Fitting an antibody to a Marinimicrobia endonuclease

A tryptophan near the end of the target, an endonuclease from a Marinimicrobia bacterium, sat among the aromatic and charged side chains of a largely helical site. The binder was an antibody Fv, varied by a script. All structures and binding outcomes here were computed, and none was checked by experiment.

Target sequence: MYYTYVLRSIDGKHRYVGHCKNLNSQLNQHNSKNVKATRYNRPWKIVFSEKFKSINDAIYRERFFKSANGQNWLDEKGY

Starting Fv: VH: EVQLVESGGGLVQPGGSLRLSCAASGYTFTDYTMNWVRQAPGKGLEWVGMIRVKDGKIRYNQKFKDRFTISVDKSKNTLYLQMNSLRAEDTAVYYCAREIAGIFSSGFDYWGQGTLVTVSS VL: DIQMTQSPSSLSASVGDRVTITCRASKTIYFLLAWYQQKPGKAPKLLIYSSNKLQSGVPSRFSGSGSGTDFTLTISSLQPEDFATYYCQQDLSPPYTFGQGTKVEIK

The predicted pose of the binder on its target:
Amino acid sequence: MYYTYVLRSIDGKHRYVGHCKNLNSQLNQHNSKNVKATRYNRPWKIVFSEKFKSINDAIYRERFFKSANGQNWLDEKGY
Amino acid sequence: EVQLVESGGGLVQPGGSLRLSCAASGYTFTDYTMNWVRQAPGKGLEWVGMIRVKDGKIRYNQKFKDRFTISVDKSKNTLYLQMNSLRAEDTAVYYCAREIAGIFSSGFDYWGQGTLVTVSS
Amino acid sequence: DIQMTQSPSSLSASVGDRVTITCRASKTIYFLLAWYQQKPGKAPKLLIYSSNKLQSGVPSRFSGSGSGTDFTLTISSLQPEDFATYYCQQDLSPPYTFGQGTKVEIK
């Protein structure tokens, strides 16, 4: 199983979109490891995720949510 | 079980006002965006507007923006639609609907039974 | 505003027929499309979300396909309880506009 996920920094000011096999493990890496994209705005929380059987579906959703239209959709939903 | 129950519909004169209510139960009201949708007799569905209950963010179909107001009372788990300056073309069944949360969709997974508003002299 | 155009406006079919309804968006809505069923005197019921995901409790004879601007709802073997009007809805951005509806009637 694969996931597309959306993180918010605890202060709500920063957002990150990714994909992974394990949500809890990936969140722990973002919060406790020196992950380049997310190290400066720790701690993070998962505000949204979706599970897929196919990695290609998870990557497609991730690419959409990284796009301008996807960011606008996330803003409208409050994620 | 999720339930949405509209009330407040009825007969009103042109130029009049009416407030519709939608009582929500069976879920955490503040976790969802709530929508109003209307359907004129024999016609299709028309989106009226929405409110994100948690923070009060509102969007209207621009057709209604100056005449209709959406609000919530979180303590009563109730959604409202205040309709002013009503016209004959506002005659419709008005539905409240819950927007899906927690997945990549904004579809409406639960609907009330609707309440009929008739605007006629 | 994103305009949603359904076709056909109505159709007549027999029990057991395969029924196909199409929905076209005026601009890309990616995968962000929902399908609803509405029976006379009742509220709409969600069938399909995210273009092809079946809502819980919906029979597997219903399926959705398409992406971008062109979408299809298919009923693989029409049943007597499937007489209804079907609506598509885009959920990319407000206003969340609906198609005009497709009425499915028994022949």

Numbering runs sequentially along each chain. Antibody residues are labeled heavy or light, and unlabeled ones belong to the target.

At the start, the light chain covered helical F64 and the tryptophan, W73. Heavy K57 and heavy R59 formed salt bridges with E76, heavy E99 paired with K77, and heavy CDR3 reached the strand around F48. This design was the initial reference, and any candidate that outranked the reference took its place.

The first candidate, light Y30->F in CDR1, ranked far worse. The tyrosine had rested against F64 and N69 and hydrogen bonded to N69. Phenylalanine lacks the hydroxyl for that bond, but no reliable pose emerged, so the contacts could not explain the drop.

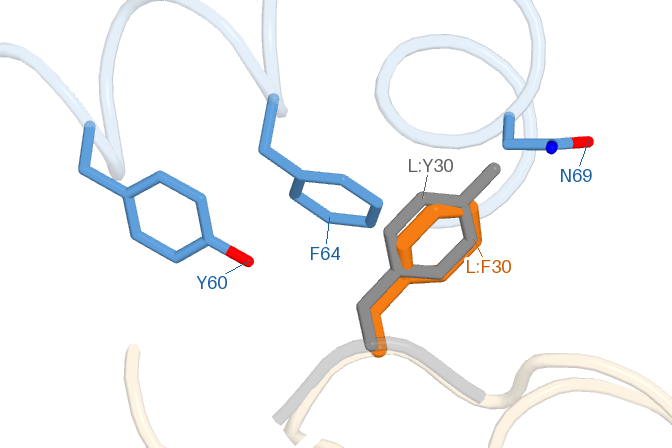
Light Y30->F overlaid on the reference pose near Y60, F64 and N69, with the old side chain gray, the new one orange and target residues blue. Here and below, any dashes link polar atoms that lie close in one sampled model; the text follows the consensus of the predictions, so the two can differ.

Heavy I100->A, in CDR3, was predicted to bind better. The isoleucine's backbone had hydrogen bonded to K77, whereas alanine only grazed Y79. The pose shifted: heavy I103 met I46, and heavy F104 left T4, F48 and F65 for Y3 and a backbone bond with S49. Shedding a branched side chain may have let the loop settle along the strand. This became the reference.

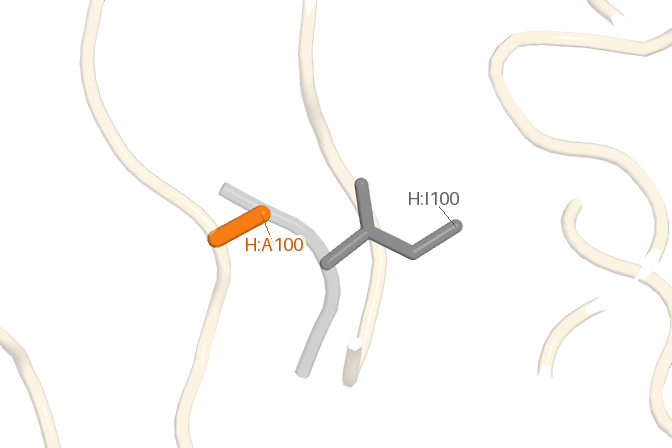
Heavy I100->A in close-up.

Combining heavy A101->T, light Y30->F and light K53->R also ranked better. Threonine turned a faint contact with Y79 into a hydrogen bond. In light CDR2, arginine kept the lysine's bond to the K51 backbone and traded contact with F52 for a salt bridge to E50, though it lay near the positive R61. Light F30 stayed against F64 and N69, so the hydroxyl was dispensable in this setting. The new polar contacts plausibly helped, but no single replacement could be credited. All three were carried forward.

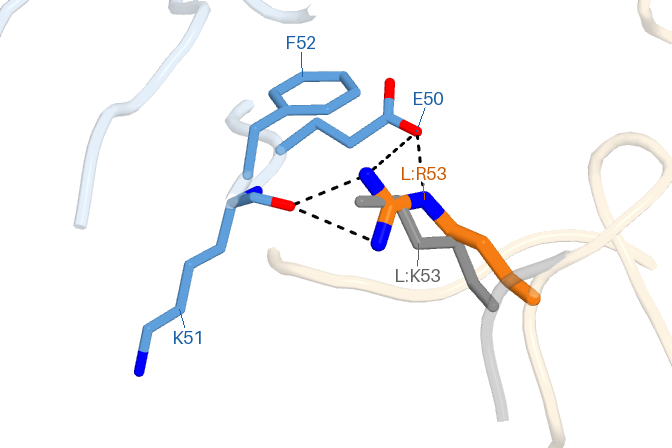
Light K53->R beside E50, K51 and F52.

With heavy R52->P, light F30->L, light F31->Y and light Y96->V, predicted binding was much worse, and the model found no dependable pose. Heavy R52, in CDR2, had hydrogen bonded to the backbone of D75 and E76, which proline cannot do. Light Y96 had bonded to K77, and the two phenylalanines had covered F64. Any of these changes could have been responsible.

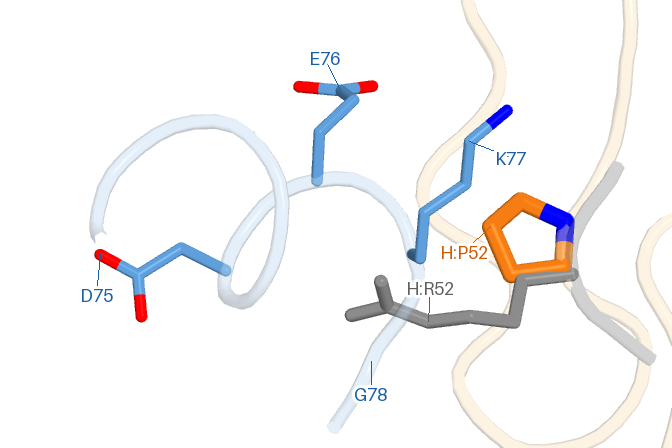
Heavy R52->P overlaid on the reference pose near D75, E76, K77 and G78.

Heavy T101->S ranked about the same, leaving the reference in place. Serine merely brushed Y79 where threonine had hydrogen bonded to it, suggesting that this bond contributed little.

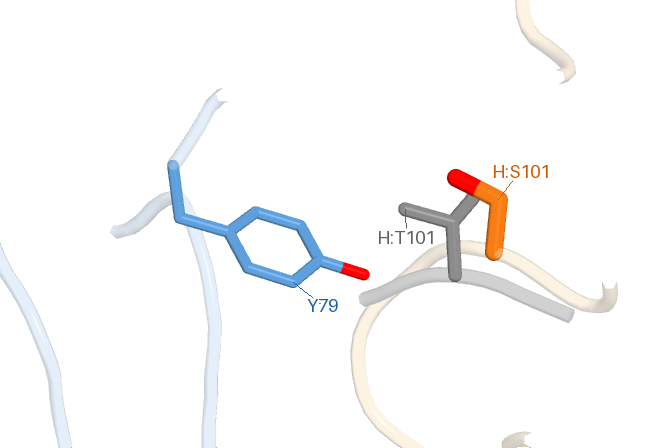
Heavy T101->S beside Y79.

The candidate with heavy A100->N, heavy T101->S, heavy S105->G and light F31->W was predicted to bind better. Asparagine and glycine, like their predecessors, hardly met the target, while serine now bonded to Y79 through the backbone. Tryptophan kept the phenylalanine's contacts with R61 and F64 but not F65. Heavy I103 gained V47, and heavy F104 lost its E50 contact and S49 backbone bond. Glycine's flexibility or the broader ring against R61 may have helped, though the contacts gave no clear answer. This set became the reference.

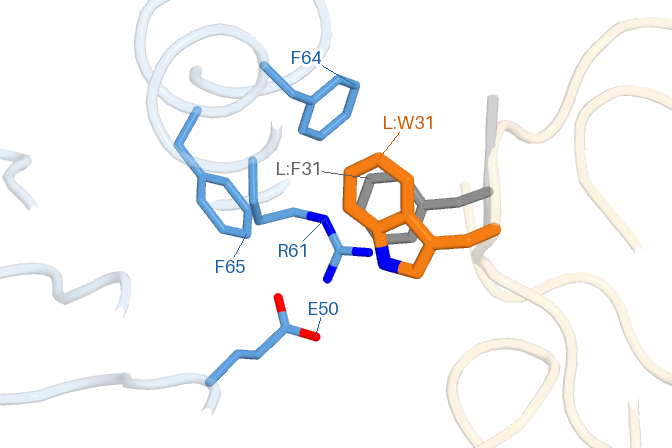
Light F31->W among E50, R61, F64 and F65.

Heavy G102->L ranked far worse. Glycine had made a backbone hydrogen bond to Y79, and leucine only skimmed F48 and Y79. Heavy F104 picked up E50, R61 and F64, but heavy I103 lost V47 and light R53 lost its bond to K51. The loop probably needed glycine's small size or backbone freedom here.

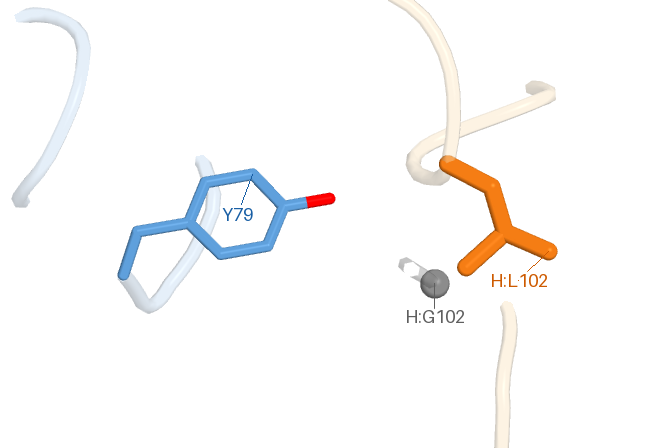
Heavy G102->L beside Y79.

Predicted binding was far worse for heavy R52->T, light S50->E, light D91->S and light Y96->R, with no trustworthy pose. Besides shortening heavy R52, the set removed the salt bridge from light D91 to K77. It also put glutamate near E50 and arginine near K77, at positions that had made little contact, so charge repulsion may have contributed.

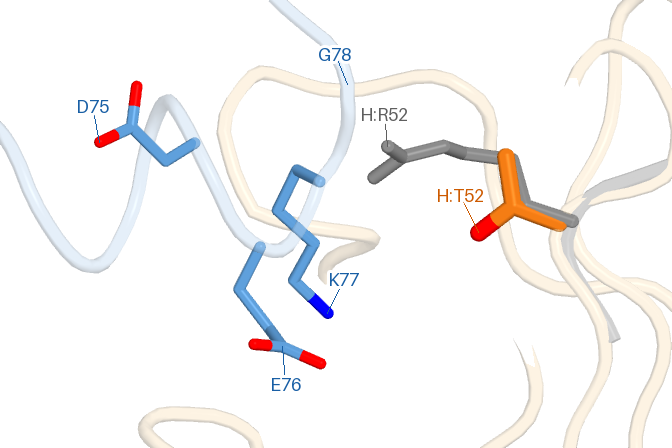
Heavy R52->T overlaid on the reference pose near D75, E76, K77 and G78.

Heavy R52->Y, light F30->I, light L32->I and light P94->I together ranked much worse. Light L32 had lain against W73 and light P94 against E76. Isoleucine is similarly greasy but branches close to the backbone, and tyrosine lacks arginine's charged tip. With the pose unresolved, these effects could not be separated.

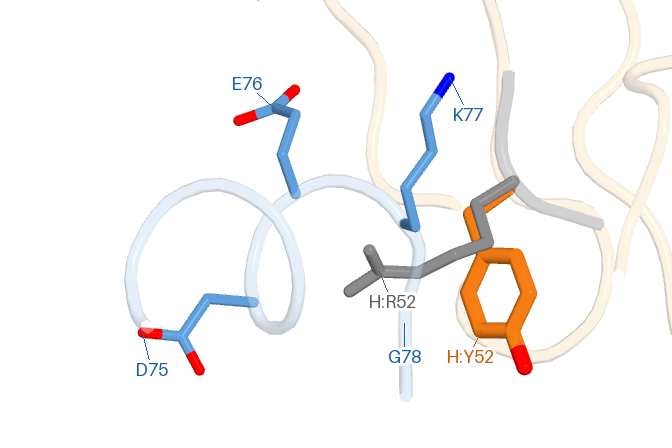
Heavy R52->Y overlaid on the reference pose near D75, E76, K77 and G78.

A candidate carrying heavy F104->L, light F30->W, light S50->L and light Y96->E was predicted to bind far worse. Heavy F104 had nestled against Y3, L23 and S49, whereas leucine barely reached S49. Light W30 kept F64 but exchanged N69 for Y60, and the other two positions remained marginal. Several light chain residues gained aromatic contacts, yet heavy I103 lost V47. The added contacts apparently could not make up for a looser heavy CDR3.

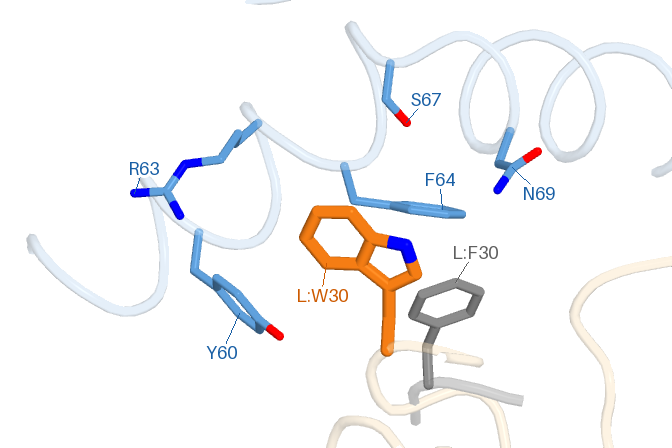
Light F30->W among Y60, R63, F64, S67 and N69.

Heavy R59->H, heavy N100->W, heavy I103->V and light F30->I ranked far worse and could not be placed with confidence. Heavy R59 had formed a salt bridge with E76, which a mostly neutral histidine would struggle to keep. Heavy I103 had covered I46, V47 and F48, and valine offers less surface. Bulk at heavy 100 or the lost ring at light 30 may also have mattered.

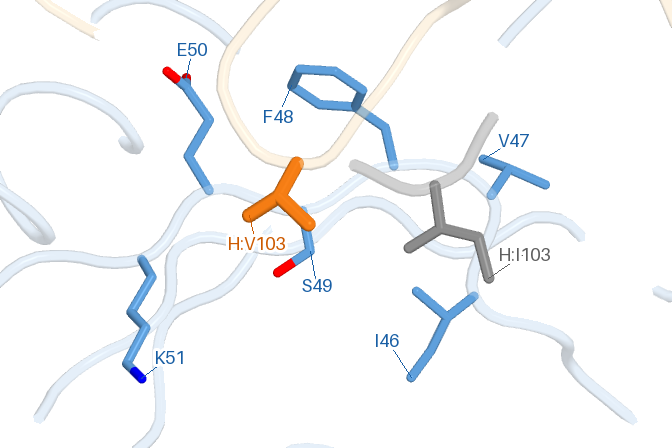
Heavy I103->V overlaid on the reference pose along I46 to K51.

For heavy R52->Y, heavy N100->D, heavy S101->Y and light L32->V, the ranking was again much worse and the pose uncertain. The set removed the arginine's hydrogen bonding groups, added charge and bulk near Y79, and shortened the side chain facing W73. The cause could not be assigned.

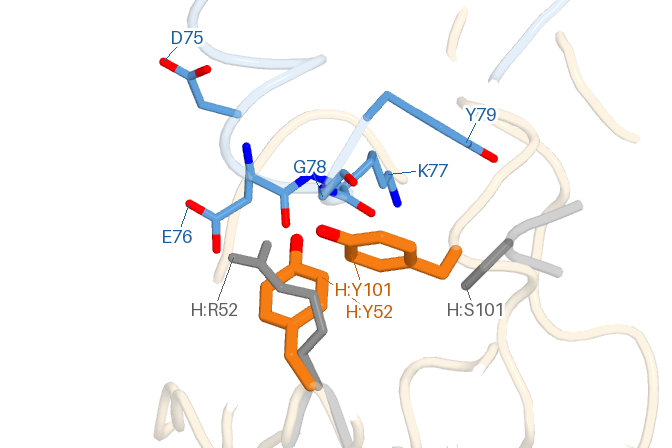
Heavy R52->Y and heavy S101->Y overlaid on the reference pose along D75 to Y79.

The combination of heavy I103->T, light L32->M and light R53->D was predicted to bind much worse. Threonine gave up the isoleucine's hydrophobic packing and backbone bond to S49, and heavy S101 lost its bond to Y79. Aspartate, sharing the charge of E50, made no lasting contact where arginine had formed a salt bridge. Methionine kept W73 and added F64, so the losses along the strand seemed the likelier cause.

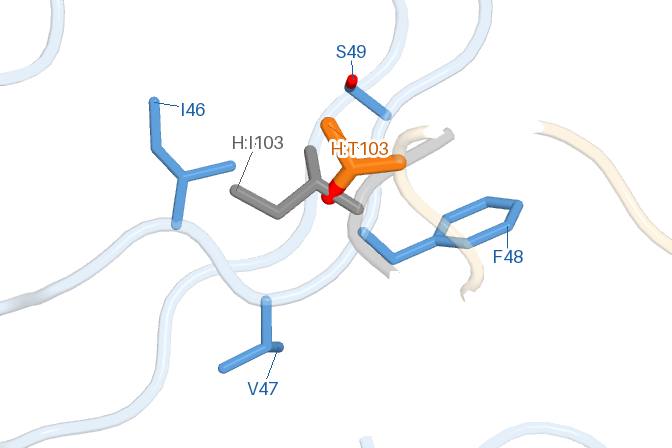
Heavy I103->T beside I46, V47, F48 and S49.

Heavy R52->N, heavy G102->V, heavy F104->L and light R53->F ranked far worse, yielding no convincing pose. Both arginines had hydrogen bonded to the target backbone, and their loss coincided with branching at the glycine and removal of the ring against Y3 and L23. Each was a plausible liability.

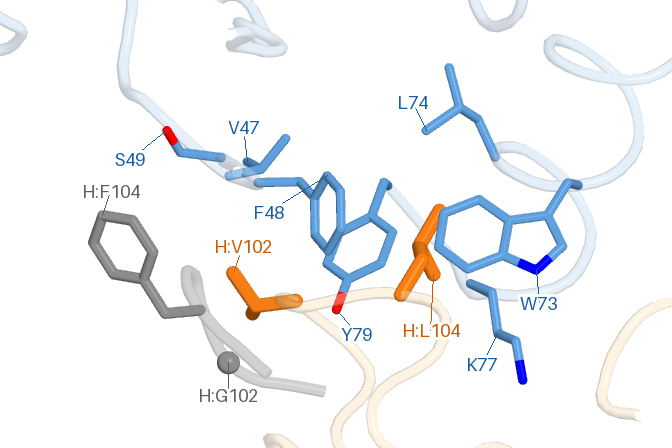
Heavy F104->L and heavy G102->V overlaid on the reference pose near F48, W73, K77 and Y79.

Replacing heavy E99->Y, heavy G102->S, heavy I103->T and heavy F104->L gave far worse predicted binding, also without a settled pose. Heavy CDR3 lost the acid that had paired with K77, along with the glycine and the two side chains that had fitted the strand, which probably left it little to hold on with.

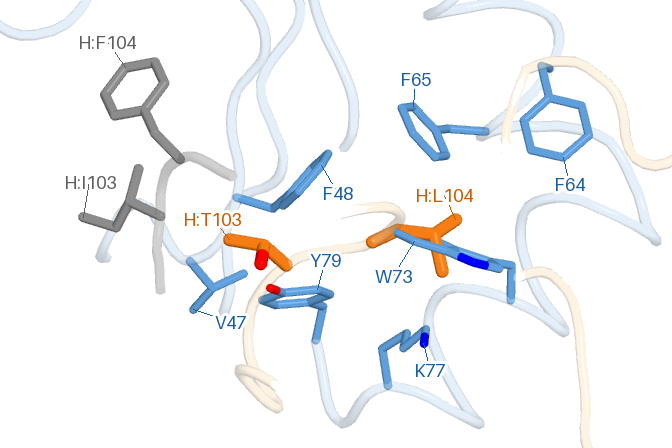
Heavy F104->L and heavy I103->T overlaid on the reference pose near V47, F48, W73 and Y79.

The best design was therefore the reference carrying heavy I100->N, heavy A101->S, heavy S105->G, light Y30->F, light F31->W and light K53->R. It ranked far better than the start, and its modeled interface was confident.

Final Fv: VH: EVQLVESGGGLVQPGGSLRLSCAASGYTFTDYTMNWVRQAPGKGLEWVGMIRVKDGKIRYNQKFKDRFTISVDKSKNTLYLQMNSLRAEDTAVYYCARENSGIFGSGFDYWGQGTLVTVSS VL: DIQMTQSPSSLSASVGDRVTITCRASKTIFWLLAWYQQKPGKAPKLLIYSSNRLQSGVPSRFSGSGSGTDFTLTISSLQPEDFATYYCQQDLSPPYTFGQGTKVEIK

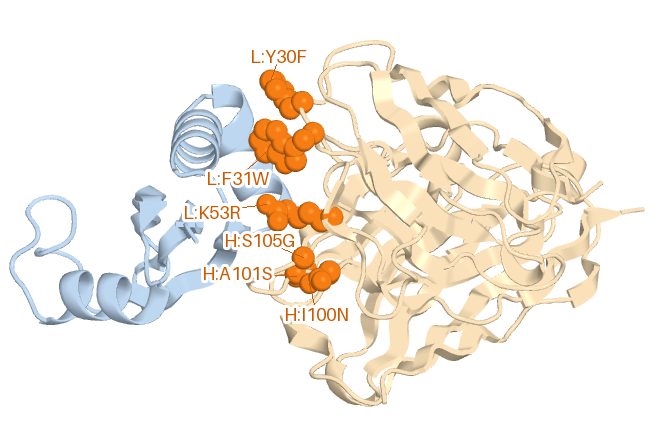
The final complex, with the target pale blue, the binder pale orange and side chains that differ from the start as orange spheres.

The predictions favored a heavy CDR3 fitted along the target's strand: isoleucine at heavy 103 over I46 to F48, phenylalanine at heavy 104 against Y3 and L23, glycine at heavy 102 beside Y79, and modest side chains at heavy 100 and 101. On the helices, they favored aromatic rings at light 30 and 31 over F64, with leucine at light 32 against W73.

Around that core, the preferred designs matched charges: heavy K57 and heavy R59 for E76, heavy E99 and light D91 for K77, and light R53 for E50, with heavy R52 holding the D75 and E76 backbone. The clearest thing to avoid was bulk at heavy 102. Shrinking heavy 103 or 104, replacing heavy R52 and placing acids near E50 also accompanied worse predicted binding, but only in combinations, so those cautions were less certain.